# Mutations in an antibody Fv against a sigma-70 region 2 protein

The target is an RNA polymerase sigma-70 region 2 domain-containing protein from Chloroflexota.

Target sequence: MDEMVQSDTLLLQQLRARHPLALEALYDRYAQTTYNLIWRMVDDPDLASELLVETFWQAWNDAPWLSEHGPSCGSWIYQLARQKSLQMIQEKSFFTEQVN

Starting Fv, numbered sequentially along each chain: VH: DVQLQESGPSLVKPSQTLSLTCSVTGDSERGDFRSWIRKFPGNRLEYMGFVFNKRFPYYNPSLKSRISITRDTSKNQYYLDLNSVTTEDTATYYCANDNLDYWGQGTLVTVSA VL: DIVLTQSPATLSVTPGNSVSLSCRASQSVNHHLHWYQQKSHESPRLLIKYASQSISGIPSRFSGSGSGTDFTLSINSVETEDFGMYFCQQSRYRLYTFGGGTKLEIK

Predicted starting complex, target first:
Amino acid sequence: MDEMVQSDTLLLQQLRARHPLALEALYDRYAQTTYNLIWRMVDDPDLASELLVETFWQAWNDAPWLSEHGPSCGSWIYQLARQKSLQMIQEKSFFTEQVN
Amino acid sequence: DVQLQESGPSLVKPSQTLSLTCSVTGDSERGDFRSWIRKFPGNRLEYMGFVFNKRFPYYNPSLKSRISITRDTSKNQYYLDLNSVTTEDTATYYCANDNLDYWGQGTLVTVSA
Amino acid sequence: DIVLTQSPATLSVTPGNSVSLSCRASQSVNHHLHWYQQKSHESPRLLIKYASQSISGIPSRFSGSGSGTDFTLSINSVETEDFGMYFCQQSRYRLYTFGGGTKLEIK
């Protein structure tokens, strides 16, 4: 059976169940928008690419614990991306201060 | 059920590139993640990295200048290339699937002049 | 990097007795801690996932507990086929790391 995902609700169900290609479908749907959000926060294309991969890996890693009553798929990915970006910004600022 | 099998040379000379293939068979041949792990003499395990879909690898930072993990989904194969090897790269190399549930049998690679 | 410290390094036990193996993480890994067995000349075999979840085909004498930074693998009534190496591994962060292992050997 072809595992096409038509809605965010079905996509999240597939992710929670660890269906093959579910993460690829999530990536195809949200990657460009997520990258743009990250880049605007970190202003570094290489760092933004790294954080994009981290965001989708984290979504995959957290999906089995995701509540059925939680945020929409897009909102959830955006929240993870923002969280990862903020953490990186804080870490870079803290590290730079330590070097000086 | 998923089966993984490593293949490649068992002996590599220093400064050369170590190239290994992982062949995957079974129901989840289209799995999202494929990993490489190695075990050094003395039983230390090191996660080397993964490839996610066809283009998003992640590499252990200690290896990132030397490592490449790639995927050919038409053959259901994944590849490890490790450049500029030294005797410290002598290890048993394993491929594994998502969350390291299934491992290949491992292949010992010796780096020696 | 998340450092996983396993103790003891070696554990000698008479078959039939029960043992506990410890894994401590340098920072919280929540429940993303997994246990593996590796016998001589074999690949690692997953015993317990996500701290305490059982794996189909693994004897019920293996159980896991803990969360955050402190984790335990328990083996009730050790059998002779249980001797070998045991590793913990964390997947909270994408740079997966392994503990140094505990060797379970016959007393």

All structures and changes in binding described here are computed rather than measured.

## Heavy F33->I and light Y93->W

The design carrying heavy F33->I and light Y93->W is predicted to underperform the starting Fv, which remains the reference. Heavy I33, in CDR-H1, keeps the phenylalanine's contacts with target L23, W57 and W60. Light position 93, in CDR-L3, goes from grazing target W57 to resting on Q87. Despite gains elsewhere, heavy N53 loses target E24 and light R94 loses target W57. Neither mutation can be blamed alone.

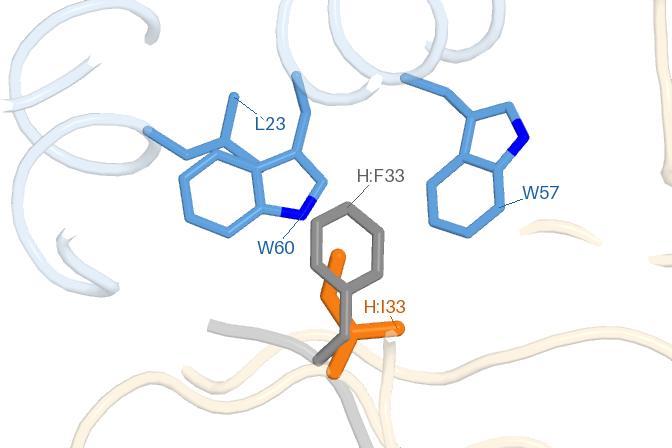
Heavy F33->I beside target L23, W57 and W60, with the old side chain gray, the new one orange and target residues blue. The close-ups each come from a single predicted structure, whose polar contacts are dashed; a bond that most other predictions lack is treated as absent in the text.

## Heavy P57->K and light H32->Y

One would expect the design with heavy P57->K and light H32->Y to bind more tightly, and it becomes the reference. In CDR-L1, light H32 only brushes target N61 and W65, whereas tyrosine lies against W65 and hydrogen-bonds to D62. Its longer, hydroxyl-tipped side chain plausibly suits these aromatic and acidic neighbours. Heavy position 57, in CDR-H2, makes no lasting contact before or after, but nearby packing changes, so it may contribute indirectly.

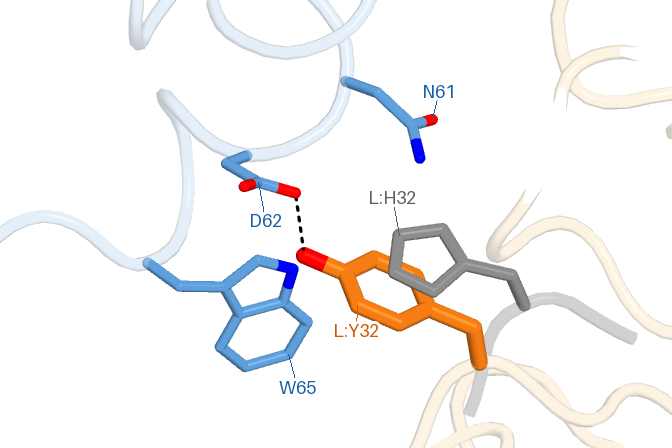
Light H32->Y with target N61, D62 and W65.

## Light Y50->R and R94->K

With light Y50->R and R94->K, the predicted hold on the target loosens. Light R50, in CDR-L2, stays on target W65 and adds a salt bridge to D62. Light K94, in CDR-L3, preserves the arginine's packing and its salt bridge to target E54. The cost may lie nearby: light Y32 comes off target W65, and light S91 loses its backbone hydrogen bond to target N61.

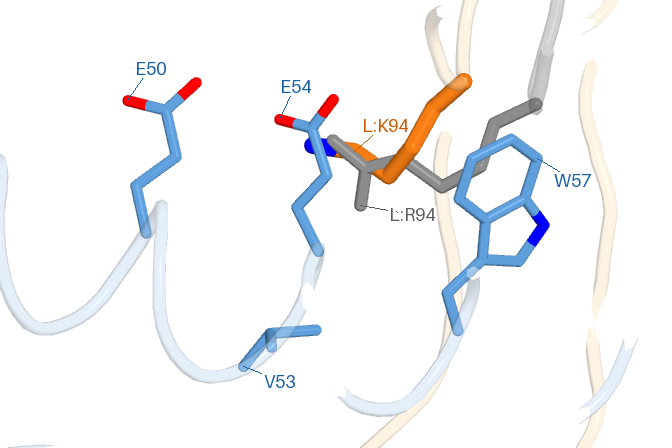
Light R94->K with target E50, V53, E54 and W57.

## Light Y50->S and R94->S

For light Y50->S and R94->S, the likely result is much worse binding. Light S50 still touches target W65, while light S94 retains target W57 and replaces the salt bridge to E54 with a hydrogen bond. Serines probably cover too little of these broad tryptophan rings, although the two effects cannot be separated.

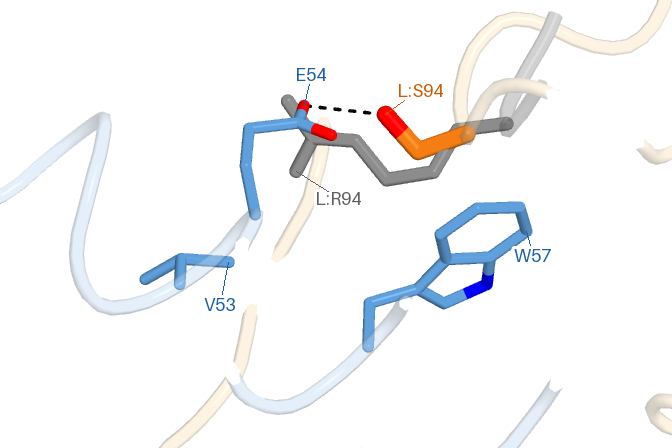
Light R94->S with target V53, E54 and W57.

## Light H31->Q and Y32->N

In the design with light H31->Q and Y32->N, the modelled association is far weaker than in the reference. Both original CDR-L1 residues pack against target W65, with light H31 hydrogen-bonding to it and light Y32 to target D62. The replacement amides merely skim this patch, suggesting that polar groups without the rings are insufficient.

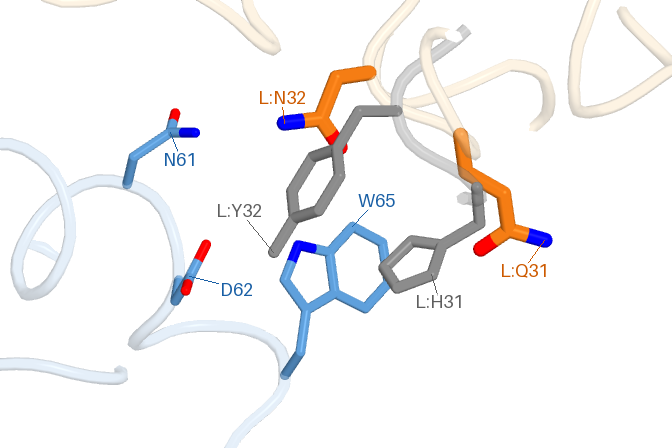
Light H31->Q and Y32->N with target N61, D62 and W65.

## Heavy F33->I and light R94->I

The computed consequence of heavy F33->I and light R94->I is a gain in binding, and both pass into the new reference. Light I94 gives up the salt bridge but still packs against target E54 and W57, so nonpolar fit may matter more here than charge. Heavy I33 keeps target L23 and releases W57 and W60, while heavy F56 now reaches target W57. Heavy F33->I also appears in the earlier, weaker design, which points toward light I94 as the source of the gain without isolating it.

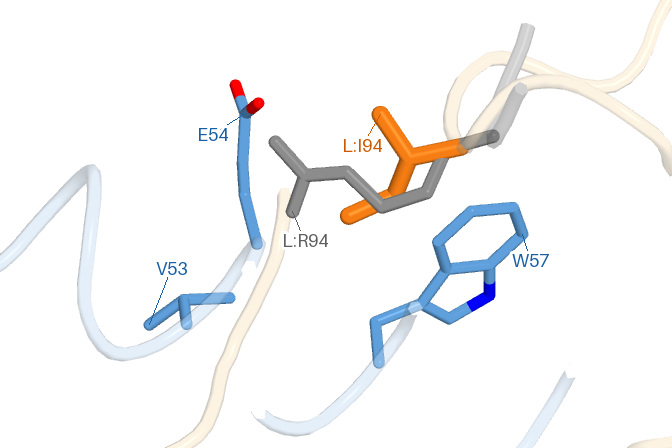
Light R94->I with target V53, E54 and W57.

## Heavy N53->K and F56->D

The design carrying heavy N53->K and F56->D is predicted to fall far short of the reference. Before mutation, heavy N53 only grazes target Y27, but its CDR-H2 neighbour F56 nestles among target L23, Y27, V53, F56 and W57. The mutant cannot be placed reliably, so its contacts are unknown. Burying a carboxylate in this hydrophobic patch would probably be costly.

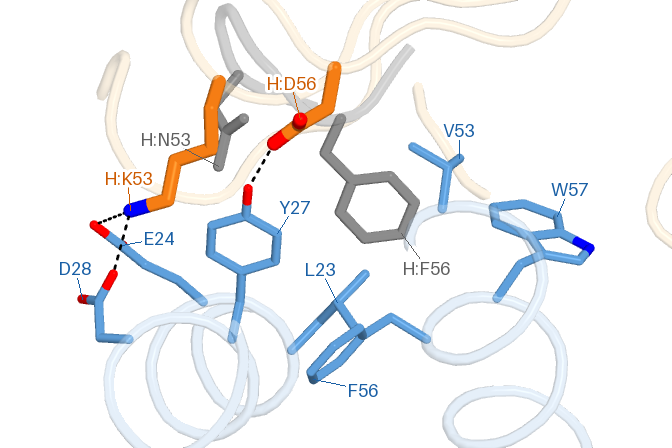
Heavy N53->K and F56->D with target residues including L23, Y27, V53, F56 and W57.

## Heavy E29->D and D98->R

One would expect heavy E29->D with D98->R to bind much more weakly than the reference. Heavy position 29 has no persistent contact in either form. Heavy D98, in CDR-H3, forms a salt bridge with target R18 and a hydrogen bond with W60; arginine instead leans on target W57, and the pose shifts. Placing a positive charge near target R18 is the likelier cause.

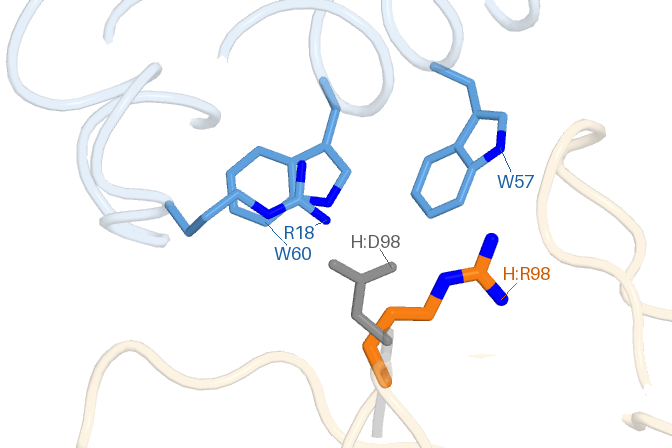
Heavy D98->R with target R18, W57 and W60.

## Heavy R30->H and light R92->Y

With heavy R30->H and light R92->Y, the predicted hold is about unchanged, and the reference stays. In CDR-H1, heavy R30 rests on target L21 and forms a salt bridge with E24, whereas histidine simply packs against E24. Light position 92, in CDR-L3, remains at the margin of target W57 and N61. The salt bridge appears dispensable, though new contacts from heavy N53 and light Y96 may compensate.

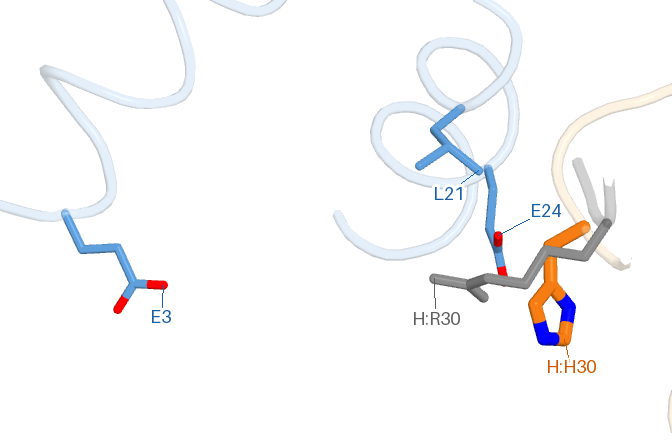
Heavy R30->H with target E3, L21 and E24.

## Heavy R55->G and light I94->P

For heavy R55->G and light I94->P, much poorer binding is likely. Glycine removes the arginine's faint contacts with target Y27, Q32 and V53. Proline still meets target E54 and W57, but heavy F56 loses target W57 and light Y32 loses target N61. Both mutations alter backbone freedom and may unsettle their loops.

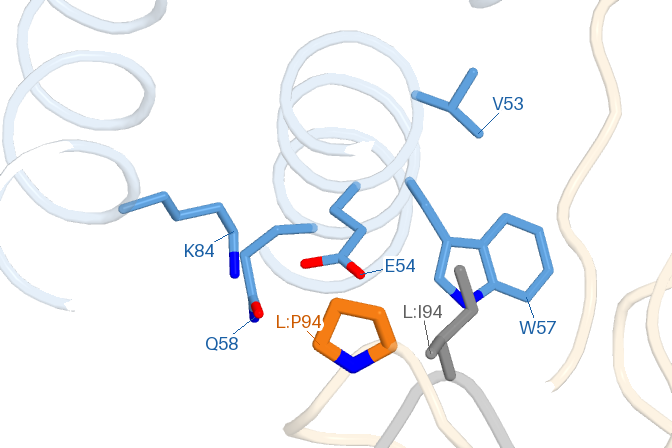
Light I94->P with target V53, E54, W57, Q58 and K84.

## Heavy G31->H and light Y32->N

In the design with heavy G31->H and light Y32->N, modelled binding is weaker than in the reference. Heavy position 31 loses only a glancing contact with target P20. Light N32 forfeits the tyrosine's packing against target N61 and W65 and its hydrogen bond to D62, just brushing N61. Asparagine again seems too short for this site.

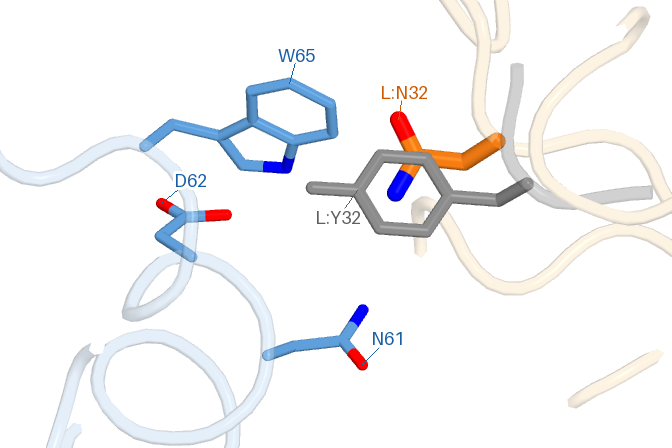
Light Y32->N with target N61, D62 and W65.

## Light R92->P and I94->G

The computed consequence of light R92->P and I94->G is a large loss of binding. In the reference, light R92 scarcely meets the target, while light I94 lies against target E54 and W57. No dependable arrangement emerges for the mutant complex. Removing that side chain while introducing a nearby proline plausibly disrupts both the packing and the shape of CDR-L3.

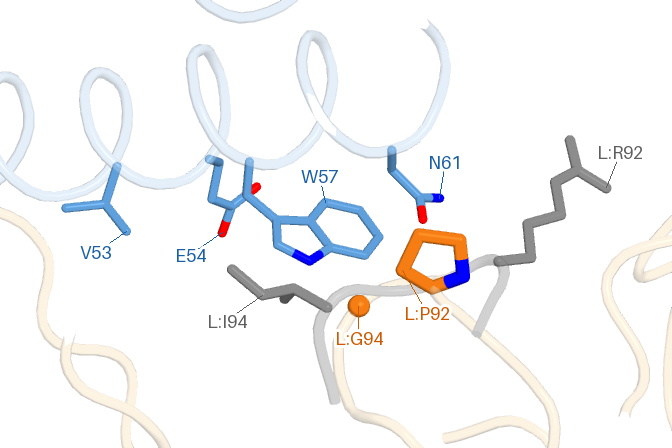
Light R92->P and I94->G laid onto the earlier design's pose, with target V53, E54, W57 and N61.

## Heavy F56->W and light R92->M

The design carrying heavy F56->W and light R92->M is predicted to underperform the reference by a wide margin. Of the hydrophobic patch that phenylalanine occupies, tryptophan retains only target Y27. Light M92 gains a backbone hydrogen bond to target N61, but the pose shifts and heavy D98 loses its bond to target W60. The larger ring may not fit.

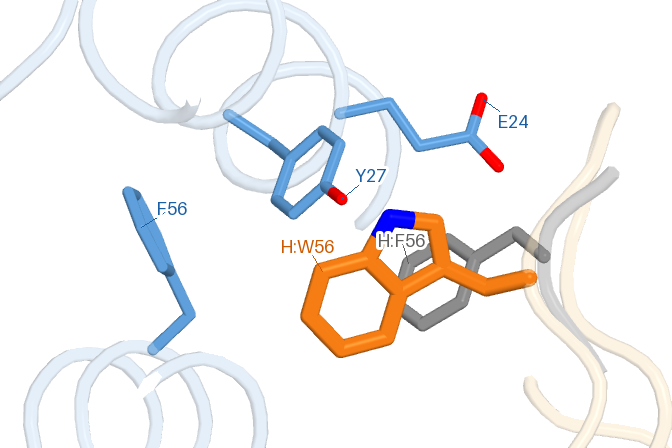
Heavy F56->W with target E24, Y27 and F56, the old binder laid onto the new pose.

## Heavy I33->E and light Y93->R

One would expect heavy I33->E with light Y93->R to bind more weakly than the reference. Glutamate abandons the isoleucine's packing against target L23 and only skirts W57 and W60, while heavy D98 loses its hydrogen bond to target W60. Light position 93 grazes target W57 either way. A charge probably suits the nonpolar surroundings of heavy position 33 poorly.

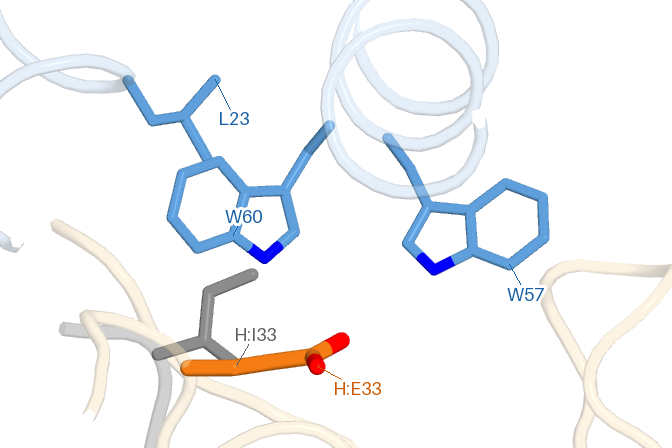
Heavy I33->E with target L23, W57 and W60.

## Heavy R30->Y and light I94->P

With heavy R30->Y and light I94->P, the predicted hold loosens greatly. Heavy Y30 keeps target L21 and trades the salt bridge to E24 for packing against P20. Light P94 retains target E54 and W57, yet light Y32 again loses target N61. The repeated decline casts suspicion on proline, although its own contacts do not explain it.

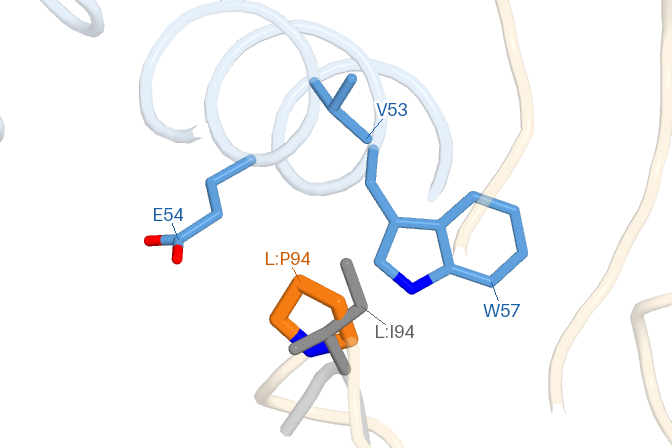
Light I94->P with target V53, E54 and W57.

## Light H31->V and I94->Y

For light H31->V and I94->Y, the likely outcome is far worse binding. Light H31 has no stable contact in the current reference, and valine only brushes target W65. Light Y94 meets target E54 and W57 as isoleucine does. The contacts leave this result unexplained, though tyrosine's bulk is a possible cause.

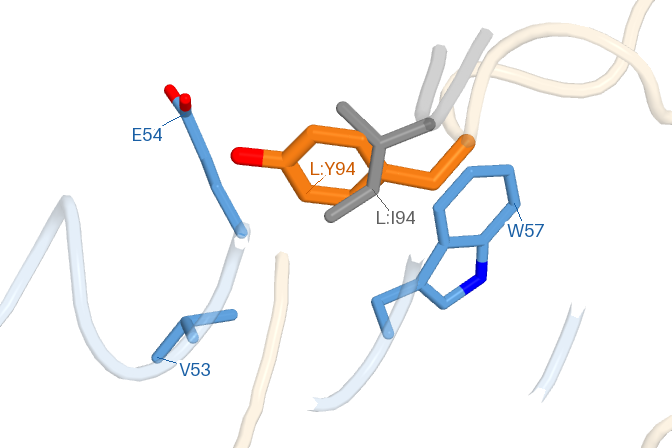
Light I94->Y with target V53, E54 and W57.

## Heavy F56->D and light Y96->F

In the design with heavy F56->D and light Y96->F, the modelled association is far weaker than in the reference. Light Y96, which rests on target W57 from CDR-L3, loses only a hydroxyl, whereas heavy F56 loses the ring that fills the hydrophobic patch. As before with heavy D56, the complex has no trustworthy geometry, making aspartate the likelier cause.

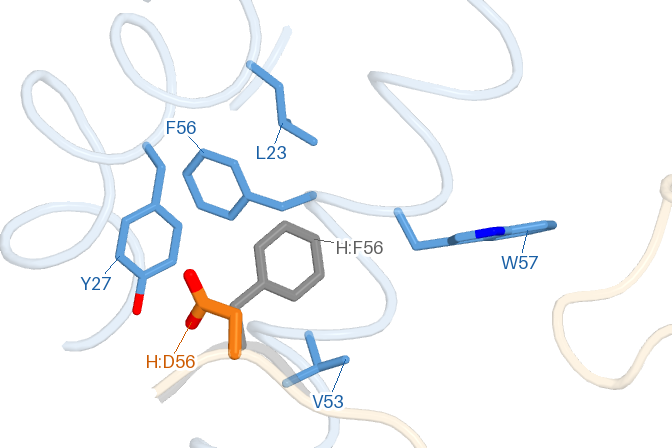
Heavy F56->D laid onto the earlier design's pose, with target L23, Y27, V53, F56 and W57.

## Heavy F33->I and P57->K with light H32->Y and R94->I

The best design overall carries heavy F33->I and P57->K with light H32->Y and R94->I. It is predicted to bind far better than the starting Fv, with a confidently modelled interface.

Final sequence: VH: DVQLQESGPSLVKPSQTLSLTCSVTGDSERGDIRSWIRKFPGNRLEYMGFVFNKRFKYYNPSLKSRISITRDTSKNQYYLDLNSVTTEDTATYYCANDNLDYWGQGTLVTVSA VL: DIVLTQSPATLSVTPGNSVSLSCRASQSVNHYLHWYQQKSHESPRLLIKYASQSISGIPSRFSGSGSGTDFTLSINSVETEDFGMYFCQQSRYILYTFGGGTKLEIK

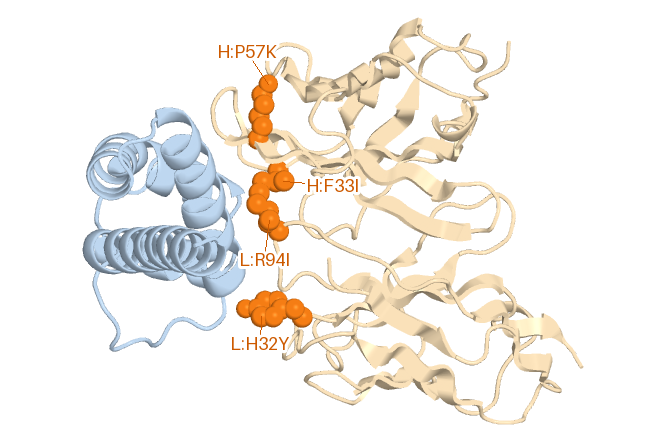
The whole final complex, with the target pale blue, the binder pale orange and side chains that differ from the start as orange spheres.

## What the target wants from a binder

Because the mutations come in pairs, individual preferences are inferences. The predictions favor close nonpolar packing around target L23 and W57: phenylalanine at heavy 56 and isoleucine at light 94, supported by a hydrophobic residue at heavy 33 and the rings of heavy F50, heavy F52 and light Y96. They also favor tyrosines at light 32 and 50 against target W65, the former bonding to target D62, and aspartate at heavy 98 facing target R18 and W60.

Heavy 30 and light 92 tolerate at least histidine and tyrosine, respectively, when changed together. The predictions disfavor acidic residues at heavy 33 or 56, tryptophan at heavy 56, arginine at heavy 98 and asparagine at light 32. At light 94, designs with lysine, serine, proline, glycine or tyrosine all fare worse, suggesting that size and loop shape matter beyond simply touching the target.